Shaping a nanobody against the ribonuclease VapC

A phenylalanine on a helix of VapC, a ribonuclease from Actinomycetota, offered the only aromatic ring in the site studied here. Around it lay a mostly helical surface of leucines, valines and alanines, interspersed with charged residues. The binder was a 119-residue nanobody. All structures and binding outcomes described here were computed, not measured.

Target sequence: MTDGRALVVDTSAAIAVLTGEDGAEWLVRTLALADRRYISAASYVELGIVIESRLGPVGTGTAMRFTRDAEIDVVPVEPGVAERALEGWRRFGKGRHPAALNYADCFTYALAVESSLPILCVGNDFARTDVDVLSPD

Starting nanobody sequence: QVQLVESGGGLVQPGGSLRLSCAASGFTISDYIMYWVRQAPGKGPEWLSHMNEELNVIKYTDSVKGRFTISRDNAKNTLYLQMNSLKPDDTAVYYCVAFGWTGGAKLYWGQGTQVTVSS

Here is the predicted structure of the unmutated complex.
């Protein structure tokens, strides 16, 4: 029935795991306990941009391999999900709400709402919205 | 088959040193995030240190920073934990743990090696 835990991975969690930021070990354990893992295609692009800016193309290669081999499904942004992301920005977007969701956050938010899944993340942004959050803090 | 075998534990006096080894087989340690974890009697696991070699990441928890050093020998496919300035509070079973993602995100645990620090 509930064969395990499913979650949506935000870029912040993937970065923390790969680079060993505070809370990385809790995030690793949480990823390992999950049976299904999803990342928005928009957040996947953000992950690549952030890692390559910090660590160069070697880092990007590692992040892509991590996503594939950890079986984190990259979810395409269909028109309906894009509309939910815009609505997420209206409610919780940067400059509009204390959650201050940025562009990529809105797609993570939309995927979580559509799938009724919690967001694995670091920081307080998603905790200030109406979705469930899995965070080391 | 992934296998991790720890060794090098034992009885040591406070202030002493030990070097733990973790021999890995069935995978290449440089492809995984490698951890040292300890569990004292009646307590939950404490994640001490880890290494992500591909990204040149090495981290330590505050309780061991400056006293413990994680390292590896890729030719021997072996992870090490050099433990200096040992204290009675360091008494625990020490585990080597690999976070690998071949076939999904998984944690692989060794059998553990006992470290006892006492007079």
């Amino acid at each position: 029935m509930t064969d395990g835990r499913a979650l949506v991975v935000d870029t912040s969690a993937a970065i923390a795991v790969l680079t060993g930021e505070d809370g990385a070990e809790w995030l690793v354990r949480t990823l390992a306990l999950a049976d299904r893992r999803y990342i928005s295609a928009a957040s996947y692009v953000e992950l690549g941009i952030v890692i390559e800016s910090r660590l160069g193309p070697v880092g990007t290669g590692t992040a892509m391999r991590f996503t594939r081999d950890a079986e984190i499904d990259v979810v395409p942004v269909e028109p309906g999900v894009a509309e939910r992301a815009l609505e997420g920005w209206r409610r919780f977007g940067k400059g509009r709400h204390p959650a201050a969701l940025n562009y990529a956050d809105c797609f993570t938010y939309a995927l979580a709402v559509e799938s009724s899944l919690p967001i694995l993340c670091v920081g307080n942004d998603f905790a200030r919205t109406d979705v469930d959050v899995l965070s080391p803090d | 088959q992934v296998q991790l075998v720890e060794s090098g534990g034992g009885l040591v006096q406070p202030g002493g040193s030990l070097r733990l080894s973790c021999a890995a087989s069935g995978f290449t340690i440089s492809d995984y995030i490698m951890y040292w974890v300890r569990q004292a009697p009646g307590k939950g696991p404490e994640w001490l240190s880890h290494m992500n070699e591909e990204l040149n990441v090495i981290k330590y928890t505050d309780s061991v920073k400056g006293r413990f050093t994680i390292s590896r020998d890729n030719a021997k496919n072996t992870l090490y934990l050099q433990m200096n300035s040992l204290k009675p509070d360091d008494t625990a079973v020490y585990y080597c743990v690999a976070f690998g993602w071949t076939g999904g995100a998984k944690l692989y645990w060794g059998q553990g090696t006992q470290v006892t620090v006492s007079s």

Numbering runs sequentially along each chain and follows no antibody scheme. In the starting model, the nanobody's CDR3 residues F99 and W101 lay against that phenylalanine, target F66. CDR2 covered the target's L18 to G20 and reached its T62 and R65, while framework residue W47 rested on target E25 and R29. Each new design was made from the best design so far and compared with it.

The first design carried L55F in CDR2 and came out far behind the start in the prediction. The nanobody's leucine had nestled against the target's L18, L55 and T62, and with phenylalanine there was no reliable model of the complex. Both side chains are hydrophobic, so the likely problem was fitting a larger, flat ring where a branched chain had been.

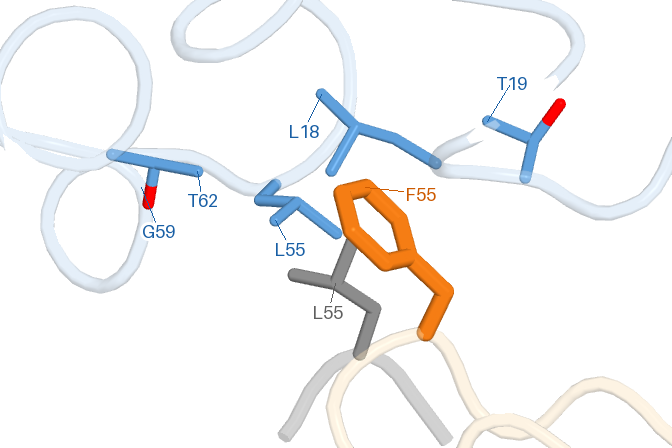
L55F beside target L18, T19, L55, G59 and T62, with the old side chain in gray, the new one in orange and target residues in blue. In every panel, a dashed line is a polar contact in that particular model; the text counts only contacts that most of the models share.

Y35N+L107F also came out far behind in the prediction. Y35 in CDR1 had only grazed target E25 and V28, whereas L107 in CDR3 had sat against target V28, R29 and A32. The new design could not be placed with confidence. Shrinking one side chain and enlarging the other may have spoiled the fit to this helix, but neither mutation could be blamed individually.

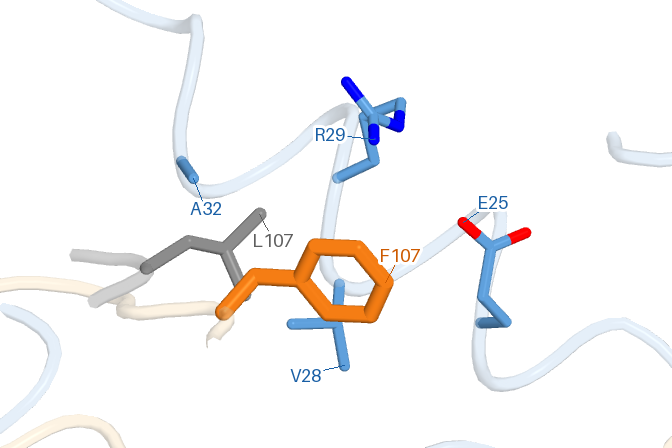
L107F with target E25, V28, R29 and A32.

With L55F+F99R, the prediction again put the design far behind, and no dependable binding arrangement emerged. F99 had contacted the target's V17, V28 and F66, a nonpolar patch that would offer little to a charged arginine. However, L55F had done similar damage alone, so this design said little about position 99.

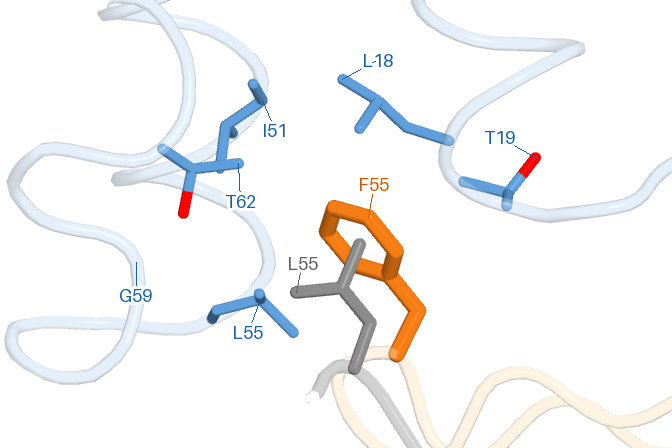
L55F among target L18, T19, I51, L55, G59 and T62.

T28S+T102D came out ahead in the prediction and became the best design so far. Position 28 in CDR1 made no lasting contact with the target as either threonine or serine, and position 102 in CDR3 only brushed target D69 before and after. A backbone hydrogen bond between the nanobody's W101 and target A70 even disappeared. The contacts did not explain the gain, and both mutations were carried forward with the credit undivided.

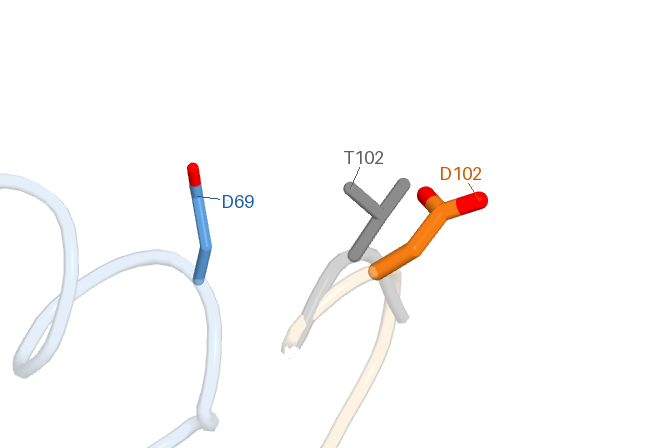
T102D near target D69.

Adding Y35F moved the design ahead in the prediction. Where tyrosine had hardly reached target E25 and V28, phenylalanine settled against both. Removing the hydroxyl probably let the ring sit closer without burying a polar group. The nanobody's H50 lost its packing against target G20, and its F99 drew away from target V17, but the balance was favorable and Y35F was kept.

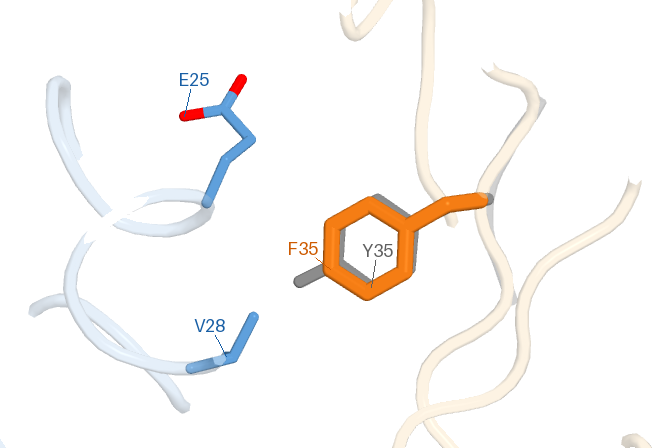
Y35F with target E25 and V28.

G104K, in CDR3, fell behind the best design so far in the prediction. Lysine retained the glycine's backbone hydrogen bond to target D69, but other contacts shifted. The nanobody's A105 left target L31 for R37 and A70, its E54 stopped packing against target T62, and its D31 gained a backbone hydrogen bond to target R65. Glycine allows backbone shapes that other residues resist, so adding a side chain may have nudged the loop out of its preferred position.

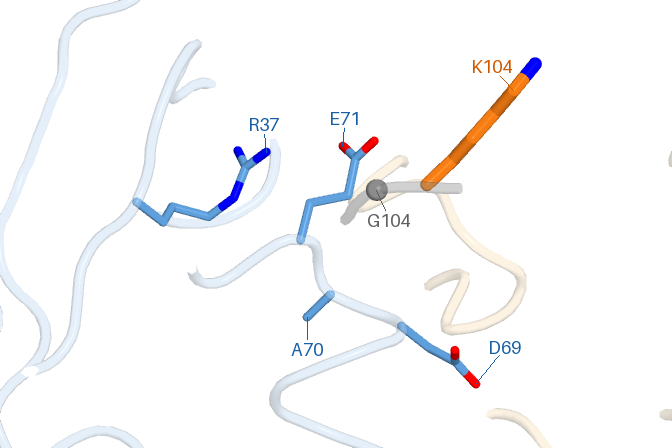
G104K with target R37, D69, A70 and E71.

H50G+K59R, both in CDR2, landed far behind in the prediction. Histidine had lightly touched target G20 and A24, a contact glycine did not maintain, while arginine lay against G20 as lysine had. The nanobody's W47 left target R29 and picked up E21 and D22, and its F35 reached target A24. In CDR3, F99 lost target L31 and G103 lost a backbone hydrogen bond to target D69. Changes this widespread suggested that the whole nanobody had shifted, though either mutation could have been responsible.

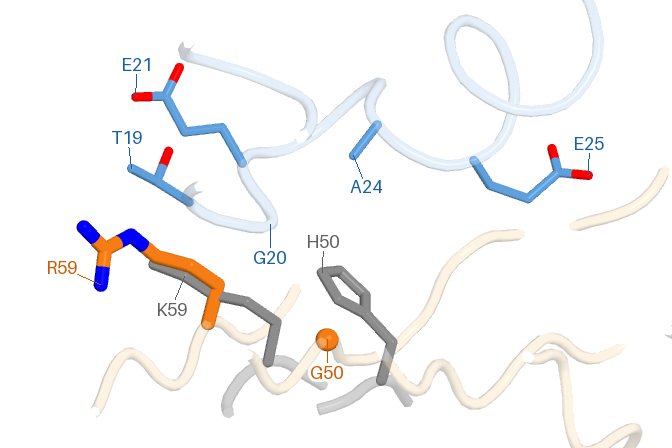
K59R and H50G with target T19, G20, E21, A24 and E25.

The prediction placed N52K far behind as well. This CDR2 asparagine had formed a hydrogen bond with the backbone of target L18, and the lysine version gave no trustworthy complex. A plausible reading was that a positive charge was costly to bury beside a leucine, with no acidic partner to offset it.

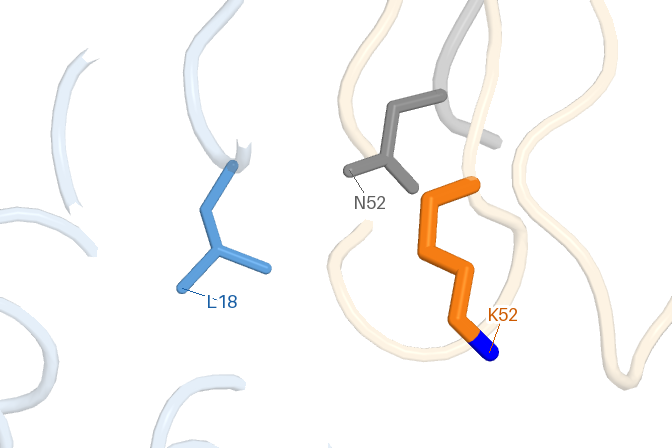
N52K next to target L18.

W101L left the design far behind in the prediction. Tryptophan had spread across target F66, D69 and A70, but leucine found no stable contact at all. The nanobody's G103 also lost its hydrogen bond to target D69 and its E54 its packing on target T62, while its A105 gained contact with target R37 and A70. The broad indole ring apparently anchored CDR3 in a way that a smaller hydrophobic side chain could not.

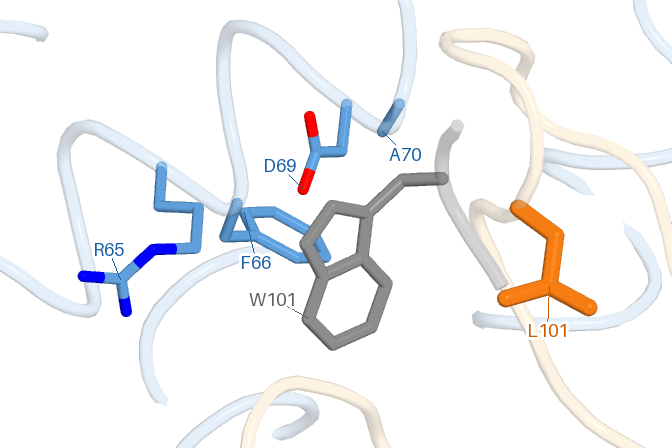
W101L with target R65, F66, D69 and A70.

N52F came out far ahead in the prediction. The hydrogen bond to the backbone of target L18 gave way to a ring that pressed against both L18 and T62 of the target. Since lysine and phenylalanine had both replaced that bond, its loss alone could not account for their opposite outcomes. This spot seemed to reward an uncharged side chain that covered nonpolar surface. N52F joined T28S+Y35F+T102D in the best design so far.

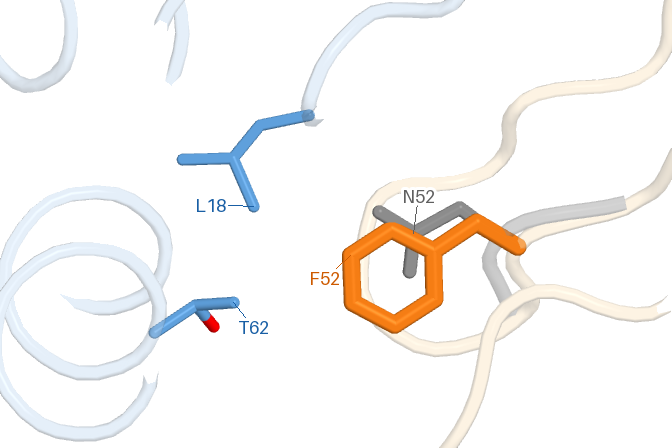
N52F with target L18 and T62.

D102I came out behind in the prediction. Isoleucine, like aspartate, scarcely touched target D69, and the backbone hydrogen bond from the nanobody's W101 to target A70 returned without rescuing the design. The contacts offered no explanation, although a position so little engaged with the target may simply have suited a water-friendly side chain.

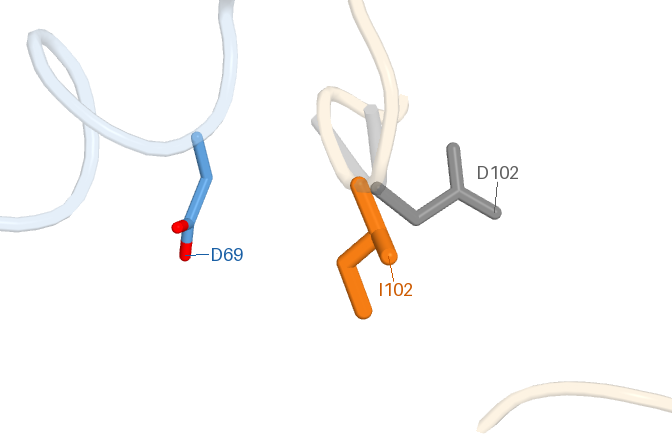
D102I near target D69.

G104E dropped the design far behind in the prediction. The backbone hydrogen bond to target D69 dwindled to a glancing touch, and the nanobody's A105 again lost target L31. Both substitutions for this glycine had now fared poorly, consistent with a loop that needed its small size or flexibility. Glutamate probably added repulsion from the acidic D69.

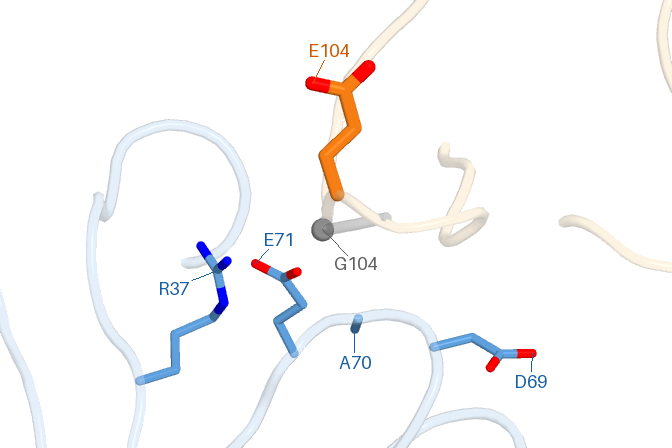
G104E with target R37, D69, A70 and E71.

For E54L+A105Q, the predicted result was also far behind, with no confidently modelled complex. E54 in CDR2 had packed against and hydrogen-bonded to target T62 and formed a salt bridge with target R65, and leucine could supply neither polar interaction. A105 in CDR3 had rested on target L31, where a longer, polar glutamine might fit badly. Either change could have caused the setback.

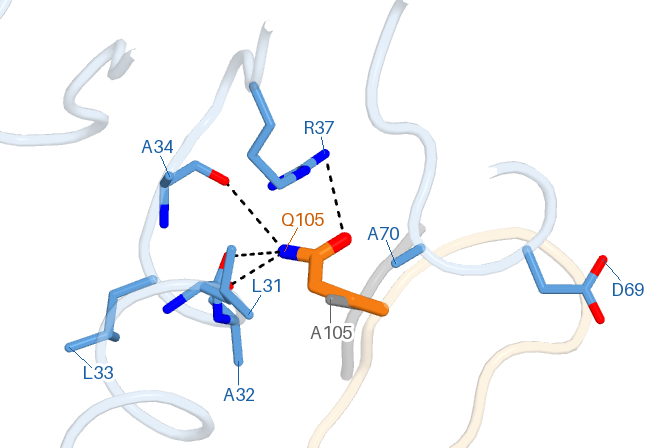
A105Q with target L31, A32, L33, A34, R37, D69 and A70.

I33F in CDR1 came out far behind in the prediction. Isoleucine had contacted target V17, and phenylalanine reached both V17 and L18, but the nanobody's F52 lost its own hold on L18. The two rings appeared to compete for the same space, so the new contact came at the expense of a valuable one.

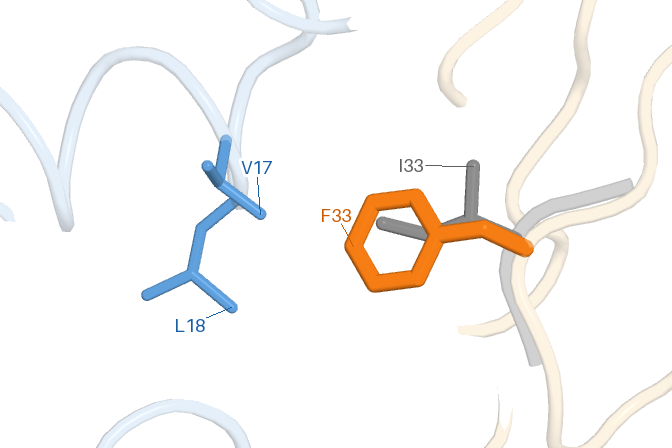
I33F with target V17 and L18.

G103D in CDR3 put the design behind in the prediction. Glycine had made a backbone hydrogen bond with target D69, whereas aspartate lacked that bond and sat close to the negatively charged target E71. The lost bond and the repulsion probably both contributed.

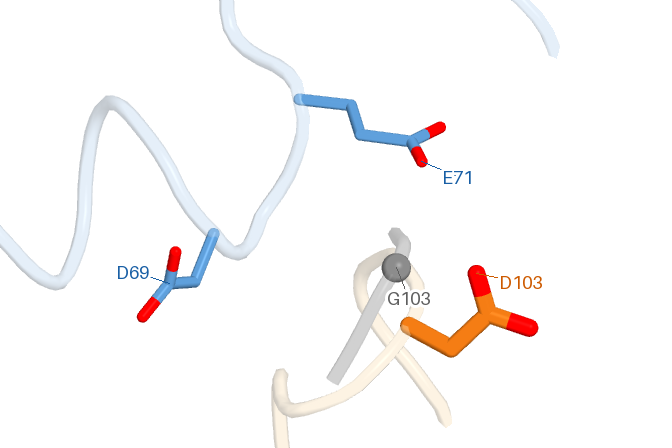
G103D with target D69 and E71.

The best design overall was therefore T28S+Y35F+T102D+N52F, which came out far ahead of the start in the prediction and had a confidently modelled interface.

Final nanobody sequence: QVQLVESGGGLVQPGGSLRLSCAASGFSISDYIMFWVRQAPGKGPEWLSHMFEELNVIKYTDSVKGRFTISRDNAKNTLYLQMNSLKPDDTAVYYCVAFGWDGGAKLYWGQGTQVTVSS

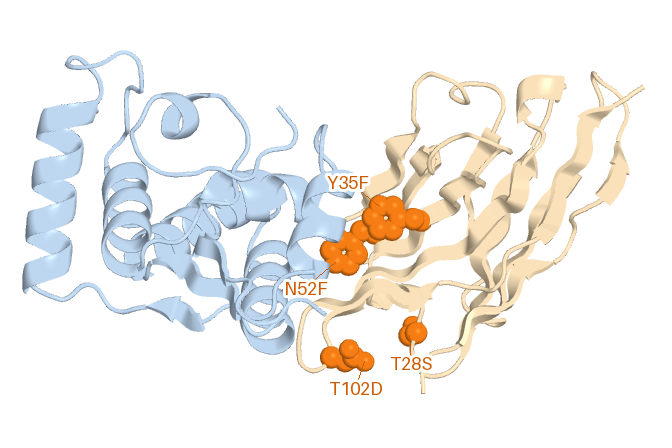
The whole final complex, with the target in pale blue, the nanobody in pale orange and the side chains that differ from the start as orange spheres.

The predictions for this target favored well-fitted hydrophobic side chains, with aromatic rings in particular places. On the nanobody, these were F52 against target L18 and T62, F35 against target E25 and V28, and W101 across target F66, D69 and A70. Beside F52, the predictions preferred the aliphatic I33 and L55 to further rings. The nanobody's F99, A105 and L107 covered the target's V28 to A32 region, and its E54 paired with target T62 and R65, although these positions were only ever changed in combination.

Near target D69, the predictions favored glycines at nanobody positions 103 and 104, each bonding through its backbone, and aspartate over isoleucine at the lightly engaged position 102. They argued against lysine at 52, shrinking W101, crowding the space around target L18, and putting acidic side chains at 103 or 104, next to the target's D69 and E71.